User: Which surface of the target, an Alcaligenaceae DUF1488 domain-containing protein, does this nanobody cover?

Target: MGTFASATNAQVKDDDIIFSLTIKGEPRKFEISGDALRECFGAEDGTGSALLKAFERGSERIRAAAEEALNAPTDGITPLGTGDFEE

Starting nanobody: EVQLVESGGGVVQPGGSLRLSCAASGFKFRIYFMYWYRQAAGIERELIASIHSRGKTYYVKSVKGRFTISRDNSENTMYLQMNSLRAEDTGLYYCAKRRPVSPDGPVKSPEAKLYWGQGTLVTVSS

This is the structural model for those sequences.
């Protein structure tokens, strides 16, 4: 897999990115906010290109935050925001 | 210190309604996504609803259309309106806030990654 976006089937939607990870053998959906991508991972604006570049820059921390979301549901979306990356 | 206090639980008949509250302190509530989890006997806590700092809401399929999460940032309070309650909704309901994942790396234990309240009990029985 060349990129985190490719590996997670990331899609830009409504200025956010929806992506999937397999956790305990089941695919689970997550959404990282555009605000988090701009504030924490350097997205220059709200364009899909800028959001995806920031998503790649933040891949290690974004994966960790998603995997740390206790019991993320298989039938819903678990959101991640700025508070998941800033103290 | 971070504190989360749930309230509003009780006993209700199937089809009934309850409104839960989560009073938060010790952090900048308005910038955080907030979460409701529930725990039925014998299973792990499950995420059921989430609310963005600016108000966008997220639900699992089993509660979508019946439960409404909301927040009042001026009061540092989150709510869960539960309508059309069913026996399967019985459980202990927790509000939660996540710990940030810093550049230095993630916390190792999943339970250590969340701040929780003590929970409020909801019982749906005829």
């Amino acid at each position: 897999m060349g990129t985190f976006a490719s590996a997670t089937n990331a899609q830009v939607k409504d200025d956010d990115i929806i992506f999937s990870l397999t956790i305990k053998g089941e695919p689970r959906k997550f959404e990282i906010s555009g605000d988090a991508l701009r504030e924490c991972f350097g997205a220059e604006d709200g364009t899909g290109s800028a959001l995806l570049k920031a998503f790649e820059r933040g891949s290690e921390r974004i994966r960790a935050a998603a995997e740390e979301a206790l019991n993320a549901p298989t039938d819903g979306i678990t959101p991640l925001g700025t508070g998941d990356f800033e103290e | 210190e971070v504190q989360l206090v749930e309230s509003g639980g009780g006993v209700v008949q199937p089809g009934g309604s309850l409104r839960l509250s989560c009073a938060a302190s010790g952090f900048k509530f308005r910038i955080y996504f907030m979460y409701w989890y529930r725990q039925a006997a014998g299973i792990e806590r499950e995420l059921i609803a989430s609310i963005h700092s600016r108000g966008k809401t997220y639900y699992v399929k089993s509660v979508k259309g019946r439960f409404t999460i909301s927040r009042d940032n001026s009061e540092n309070t989150m709510y869960l309106q539960m309508n059309s309650l069913r026996a399967e909704d019985t459980g202990l309901y927790y509000c939660a806030k996540r710990r940030p994942v810093s550049p230095d790396g993630p916390v190792k234990s999943p339970e250590a990654k969340l701040y929780w309240g003590q929970g409020t009990l909801v019982t749906v029985s005829s």

Expert: It covers the target's Arg61–Glu87 stretch of helices, loops and a short strand, plus the acidic Asp16, Glu31 and Asp35. Numbering is sequential along each chain, not by antibody convention. All structures and outcomes here are computed rather than measured, so real binding may differ.

User: What's the verdict on p.Pro100Gly/p.Ser102Arg in the nanobody?

Expert: Unfavourable, with weaker predicted binding. In CDR3, Pro100 rests against target Phe85, Glu86 and Glu87, while Ser102 grazes target Arg61 and Glu87. Glycine may loosen the loop, but the candidate cannot be placed reliably.

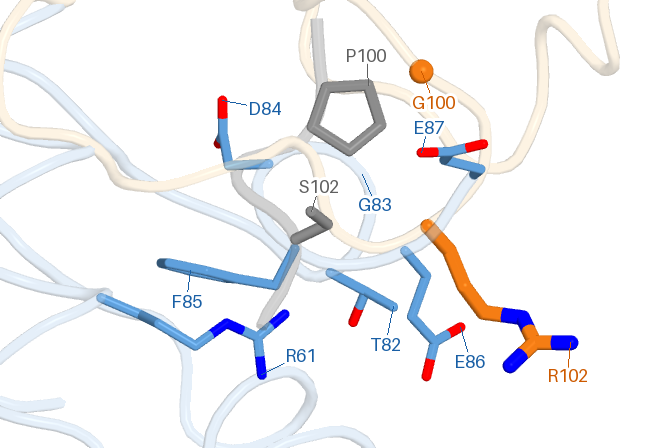
Replacements p.Pro100Gly/p.Ser102Arg overlaid on the earlier pose, with old side chains gray, new ones orange and target residues, including Arg61 and Phe85–Glu87, blue. Here and below, any dashes link polar atoms that lie close in one sampled model; only those that persist from model to model count as bonds in the text.

User: Characterise the binding outcome of p.Lys113Arg.

Expert: Improved predicted binding, making this the current lead. CDR3's Lys113 lies against target Glu68. Arginine keeps that contact and adds salt bridges to target Glu68 and Asp84, probably because its broad charged tip reaches both.

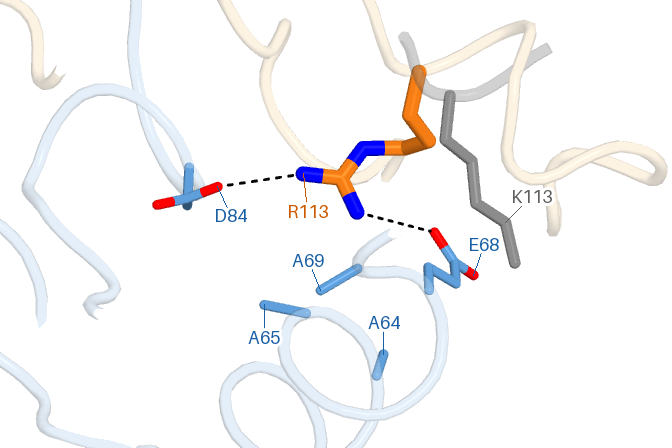
Replacement p.Lys113Arg beside target Glu68 and Asp84.

User: What does p.His52Leu/p.Pro100Leu do to binding?

Expert: It is predicted to weaken it greatly. CDR2's His52 only brushes target Ser33 and Asp35, whereas Pro100 sits against the target's tail. With no dependable pose, neither replacement can be singled out.

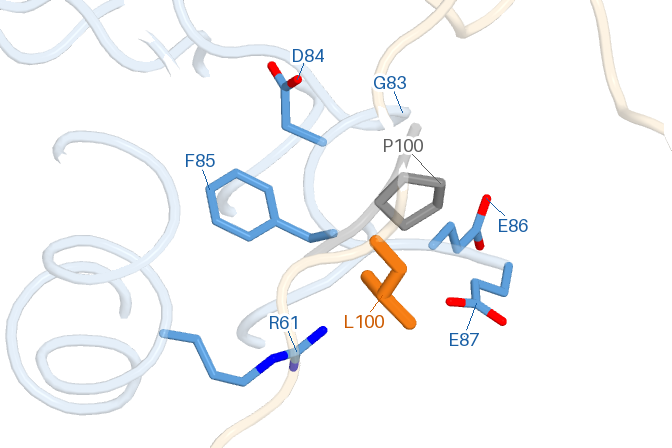
Replacement p.Pro100Leu near target Phe85–Glu87.

User: What's the verdict on p.Tyr58Leu/p.Glu111Asp?

Expert: Unfavourable, with much weaker modelled binding. CDR2's Tyr58 hydrogen-bonds to target Glu31 and covers Ile77 and Pro79, while CDR3's Glu111 meets target Leu70. Leucine cannot make that bond, though the candidate's own contacts are uncertain.

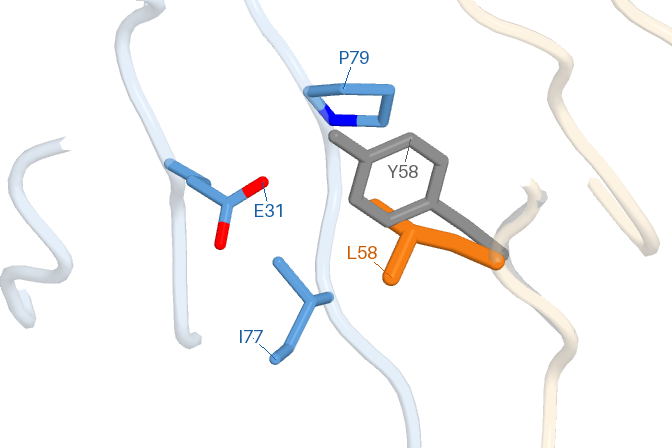
Replacement p.Tyr58Leu overlaid on the earlier pose, with target Glu31, Ile77 and Pro79.

User: Characterise the outcome of p.Tyr35Phe/p.Val107Tyr.

Expert: Impaired predicted binding. CDR1's Tyr35 hydrogen-bonds to the backbone of target Pro79; phenylalanine lacks the hydroxyl and keeps no lasting contact. CDR3's new Tyr107 bonds through its backbone to target Glu68, which valine only skims, but framework hydrogen bonds to target Leu70 and Asn71 disappear.

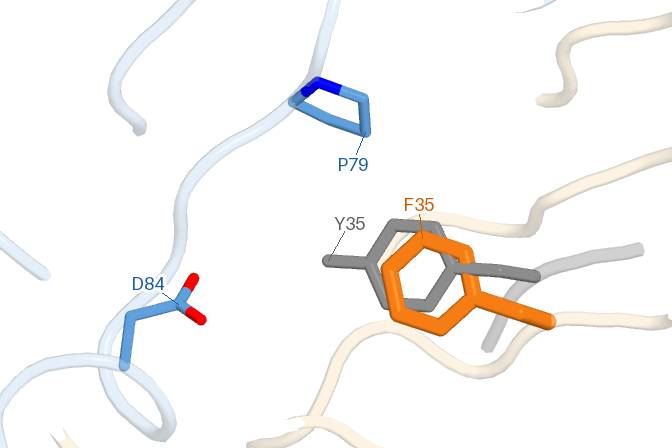
Replacement p.Tyr35Phe with target Pro79 and Asp84.

User: What does p.Tyr32Arg/p.Arg113Glu do?

Expert: It sharply weakens expected binding. CDR1's Tyr32 lies on target Gly83, and binder Arg113 pairs with target Glu68 and Asp84. No trustworthy pose emerges, but those acids would plausibly repel glutamate.

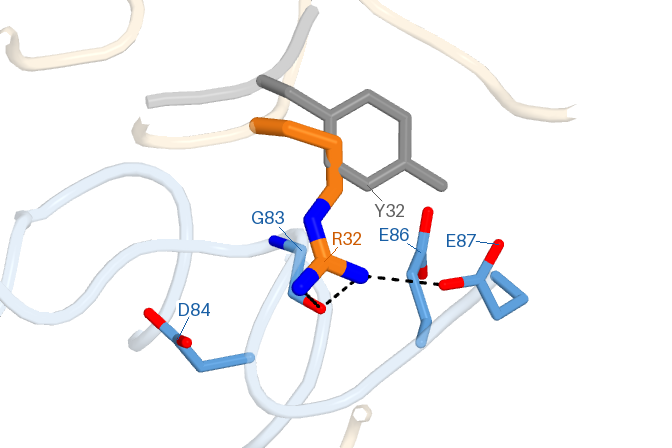
Replacement p.Tyr32Arg near target Gly83 and Asp84.

User: And the verdict on p.Arg113Leu?

Expert: Unfavourable, with far weaker predicted binding and an unresolved pose. Leucine cannot form arginine's salt bridges, suggesting that this acidic patch needs a positive partner.

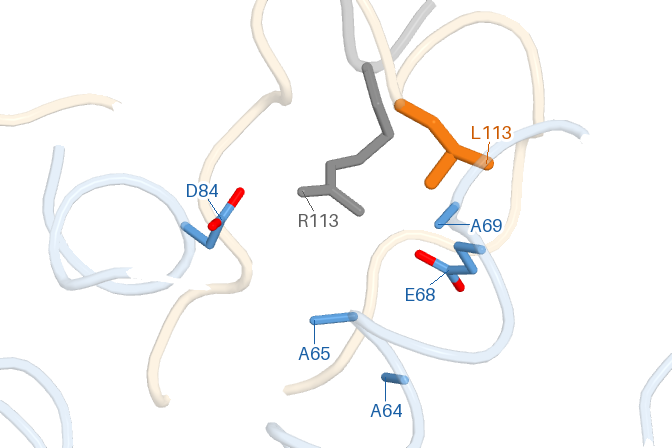
Replacement p.Arg113Leu beside target Glu68 and Asp84.

User: Characterise the outcome of p.Phe33Asn/p.Gly55Asp.

Expert: Impaired binding, as modelled. CDR1's Phe33 spans target Pro79, Leu80 and Gly81; asparagine trades that packing for a hydrogen bond to Pro79's backbone. CDR2 position 55 has no stable contact either way. The nanobody also loses a backbone bond to target Asp75 and Arg113's bridge to target Asp84.

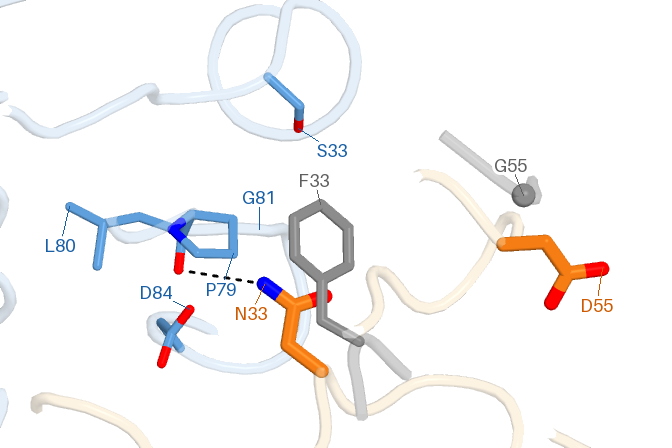
Replacements p.Phe33Asn/p.Gly55Asp with target Pro79–Gly81.

User: What does p.Phe33Val/p.Leu114Asn do to binding?

Expert: It greatly strengthens predicted binding, and both replacements enter the current lead. Val33 retains only target Pro79 from phenylalanine's contacts, and CDR3's Asn114 nearly lets go of target Leu70. Elsewhere, binder His52, Arg98 and Val101 gain contacts with target Ser33, Ala65 and Ala64 respectively, while other bonds are lost, including Arg113's bridge to target Asp84. These contacts don't readily explain so large a gain.

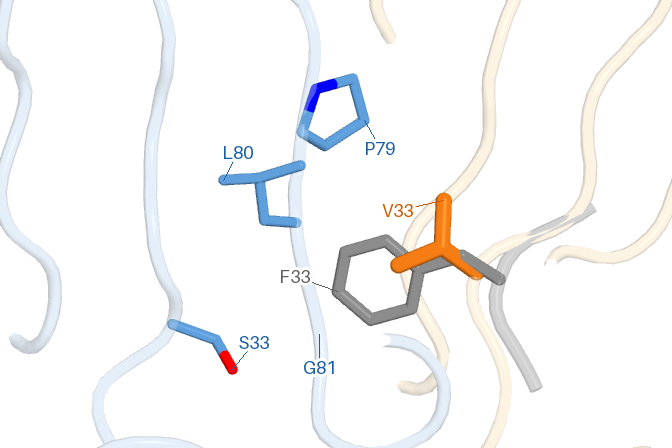
Replacement p.Phe33Val with target Pro79–Gly81.

User: What's the verdict on p.Tyr58Leu/p.Tyr59Asn?

Expert: Unfavourable: computed binding falls steeply, with no reliable placement. CDR2's Tyr59 only skims target Asp75 and Gly76, so losing Tyr58's ring and hydroxyl is a likely, though not isolated, cause.

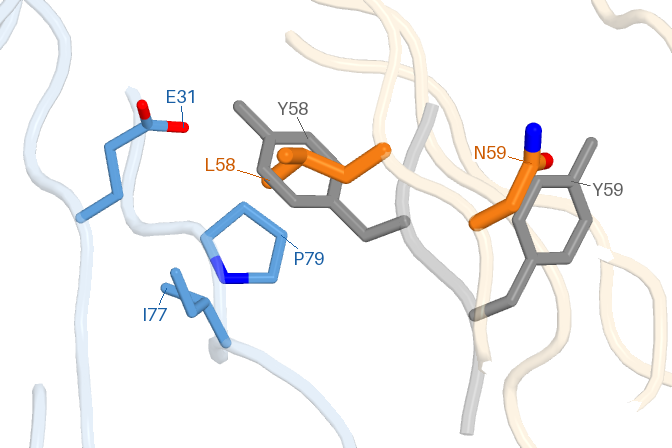
Replacements p.Tyr58Leu/p.Tyr59Asn with target Glu31, Ile77 and Pro79.

User: Characterise the outcome of p.Pro100His/p.Glu111Trp.

Expert: Severely impaired predicted binding. Pro100 meets the target's tail and Glu111 its Leu70. Bulkier rings may not fit, but the pose is too uncertain to tell.

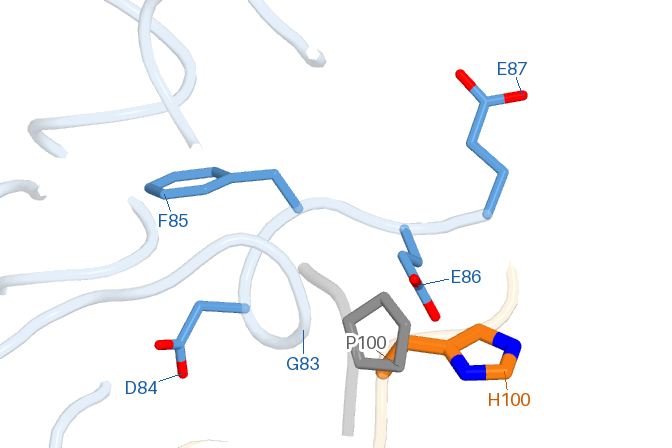
Replacement p.Pro100His near target Phe85–Glu87.

User: What does p.Ile31Val/p.His52Thr do?

Expert: It strengthens modelled binding, and this candidate becomes the current lead. CDR1 position 31 has no persistent contact before or after. Binder position 52 exchanges a hydrogen bond and packing with target Ser33 for contact with Pro79. Compact threonine may suit that ring, although neither replacement is tested alone.

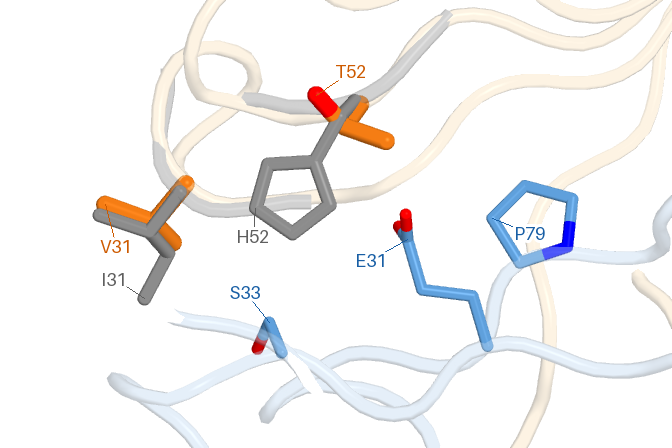
Replacements p.Ile31Val/p.His52Thr with target Glu31, Ser33 and Pro79.

User: What's the verdict on p.Thr52His/p.Arg113Lys?

Expert: Unfavourable, with much weaker expected binding and no settled pose. It removes the threonine on target Pro79 and the arginine bridging to target Glu68. Both incoming residues occur in the starting nanobody, so their effect may depend on context.

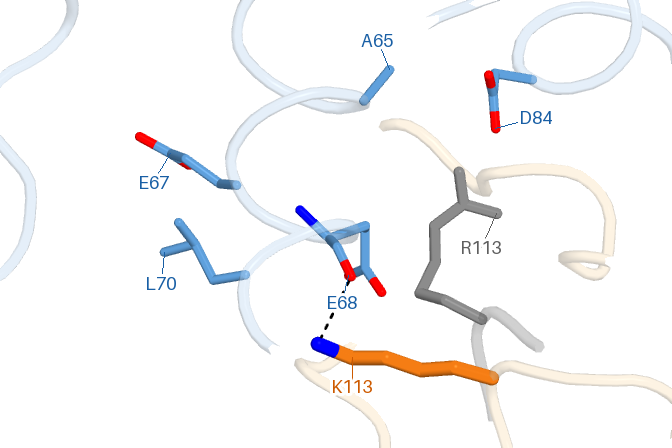
Replacement p.Arg113Lys near target Glu68 and Asp84.

User: Characterise the outcome of p.Tyr32His/p.Val107Tyr.

Expert: Greatly impaired predicted binding. His32 keeps tyrosine's contact with target Gly83 and adds Thr82, while Tyr107 merely brushes target Glu68 and Leu70. The nanobody shifts, gaining CDR1 contacts but losing framework bonds to target Leu70 and Asn71. Both Tyr107 candidates lose bonds there, hinting that its bulk is disruptive.

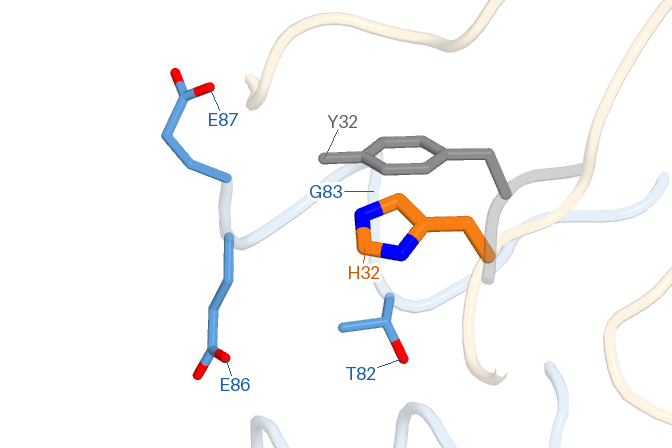
Replacement p.Tyr32His with target Thr82 and Gly83.

User: What does p.Tyr58Val do to binding?

Expert: It is predicted to weaken it severely. Valine still touches target Ile77 but loses Glu31 and Pro79, probably because it lacks both reach and a hydroxyl.

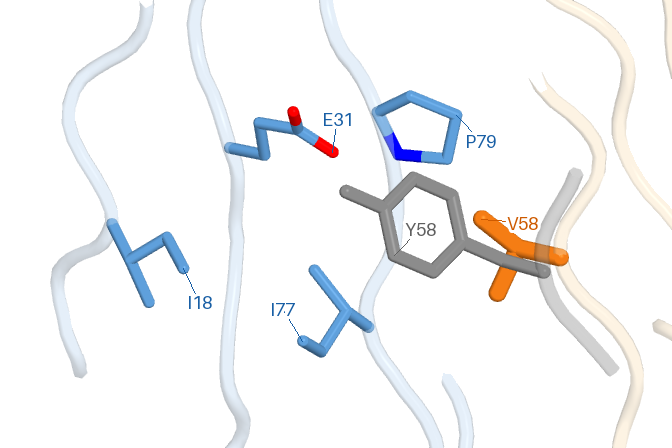
Replacement p.Tyr58Val with target Glu31, Ile77 and Pro79.

User: What's the verdict on p.Tyr58Asn?

Expert: Unfavourable, with far weaker computed binding. Asparagine likewise keeps only target Ile77, so a short polar group apparently cannot substitute for tyrosine.

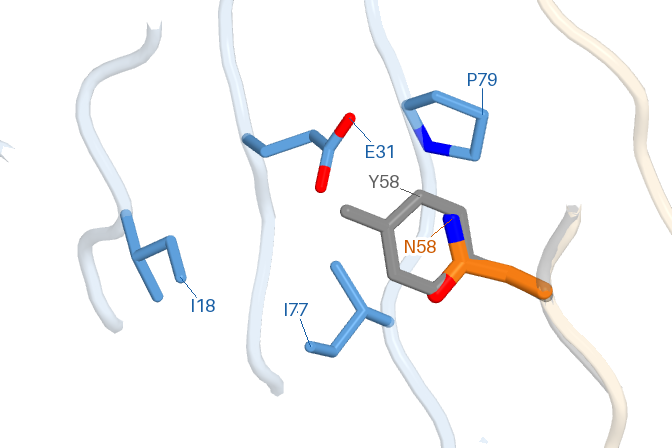
Replacement p.Tyr58Asn with target Glu31, Ile77 and Pro79.

User: Which candidate ranks highest, and what does this target want?

Expert: The one carrying p.Ile31Val/p.Phe33Val/p.His52Thr/p.Lys113Arg/p.Leu114Asn, which has a confidently modelled interface and far better predicted binding than the start.

Its sequence: EVQLVESGGGVVQPGGSLRLSCAASGFKFRVYVMYWYRQAAGIERELIASITSRGKTYYVKSVKGRFTISRDNSENTMYLQMNSLRAEDTGLYYCAKRRPVSPDGPVKSPEARNYWGQGTLVTVSS

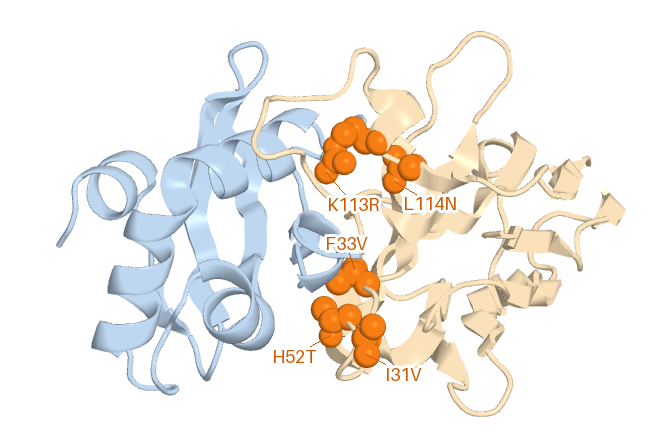
The whole final complex, with the target pale blue, the nanobody pale orange and side chains differing from the start as orange spheres.

The predictions favour surrounding target Pro79 with compact side chains at binder positions 33 and 52 and tyrosines at 35 and 58. They also favour positive partners for the target's acids: Arg113 for Glu68, with the unvaried Arg98 for Asp84, Arg54 for Asp35, and Lys56 for Asp16 and Glu31. Binder Tyr32 and Pro100 cover the target's C-terminal end, while framework Tyr37, Glu44, Arg45 and Trp116 hold target Leu70 and Asn71.

The evidence is clearest for Tyr58 and Arg113, the binder positions varied alone: the predictions disfavour smaller residues at 58 and losing the positive charge at 113. Paired replacements also caution, less directly, against replacing Pro100 or Tyr32, removing Tyr35's hydroxyl, or putting tyrosine at 107.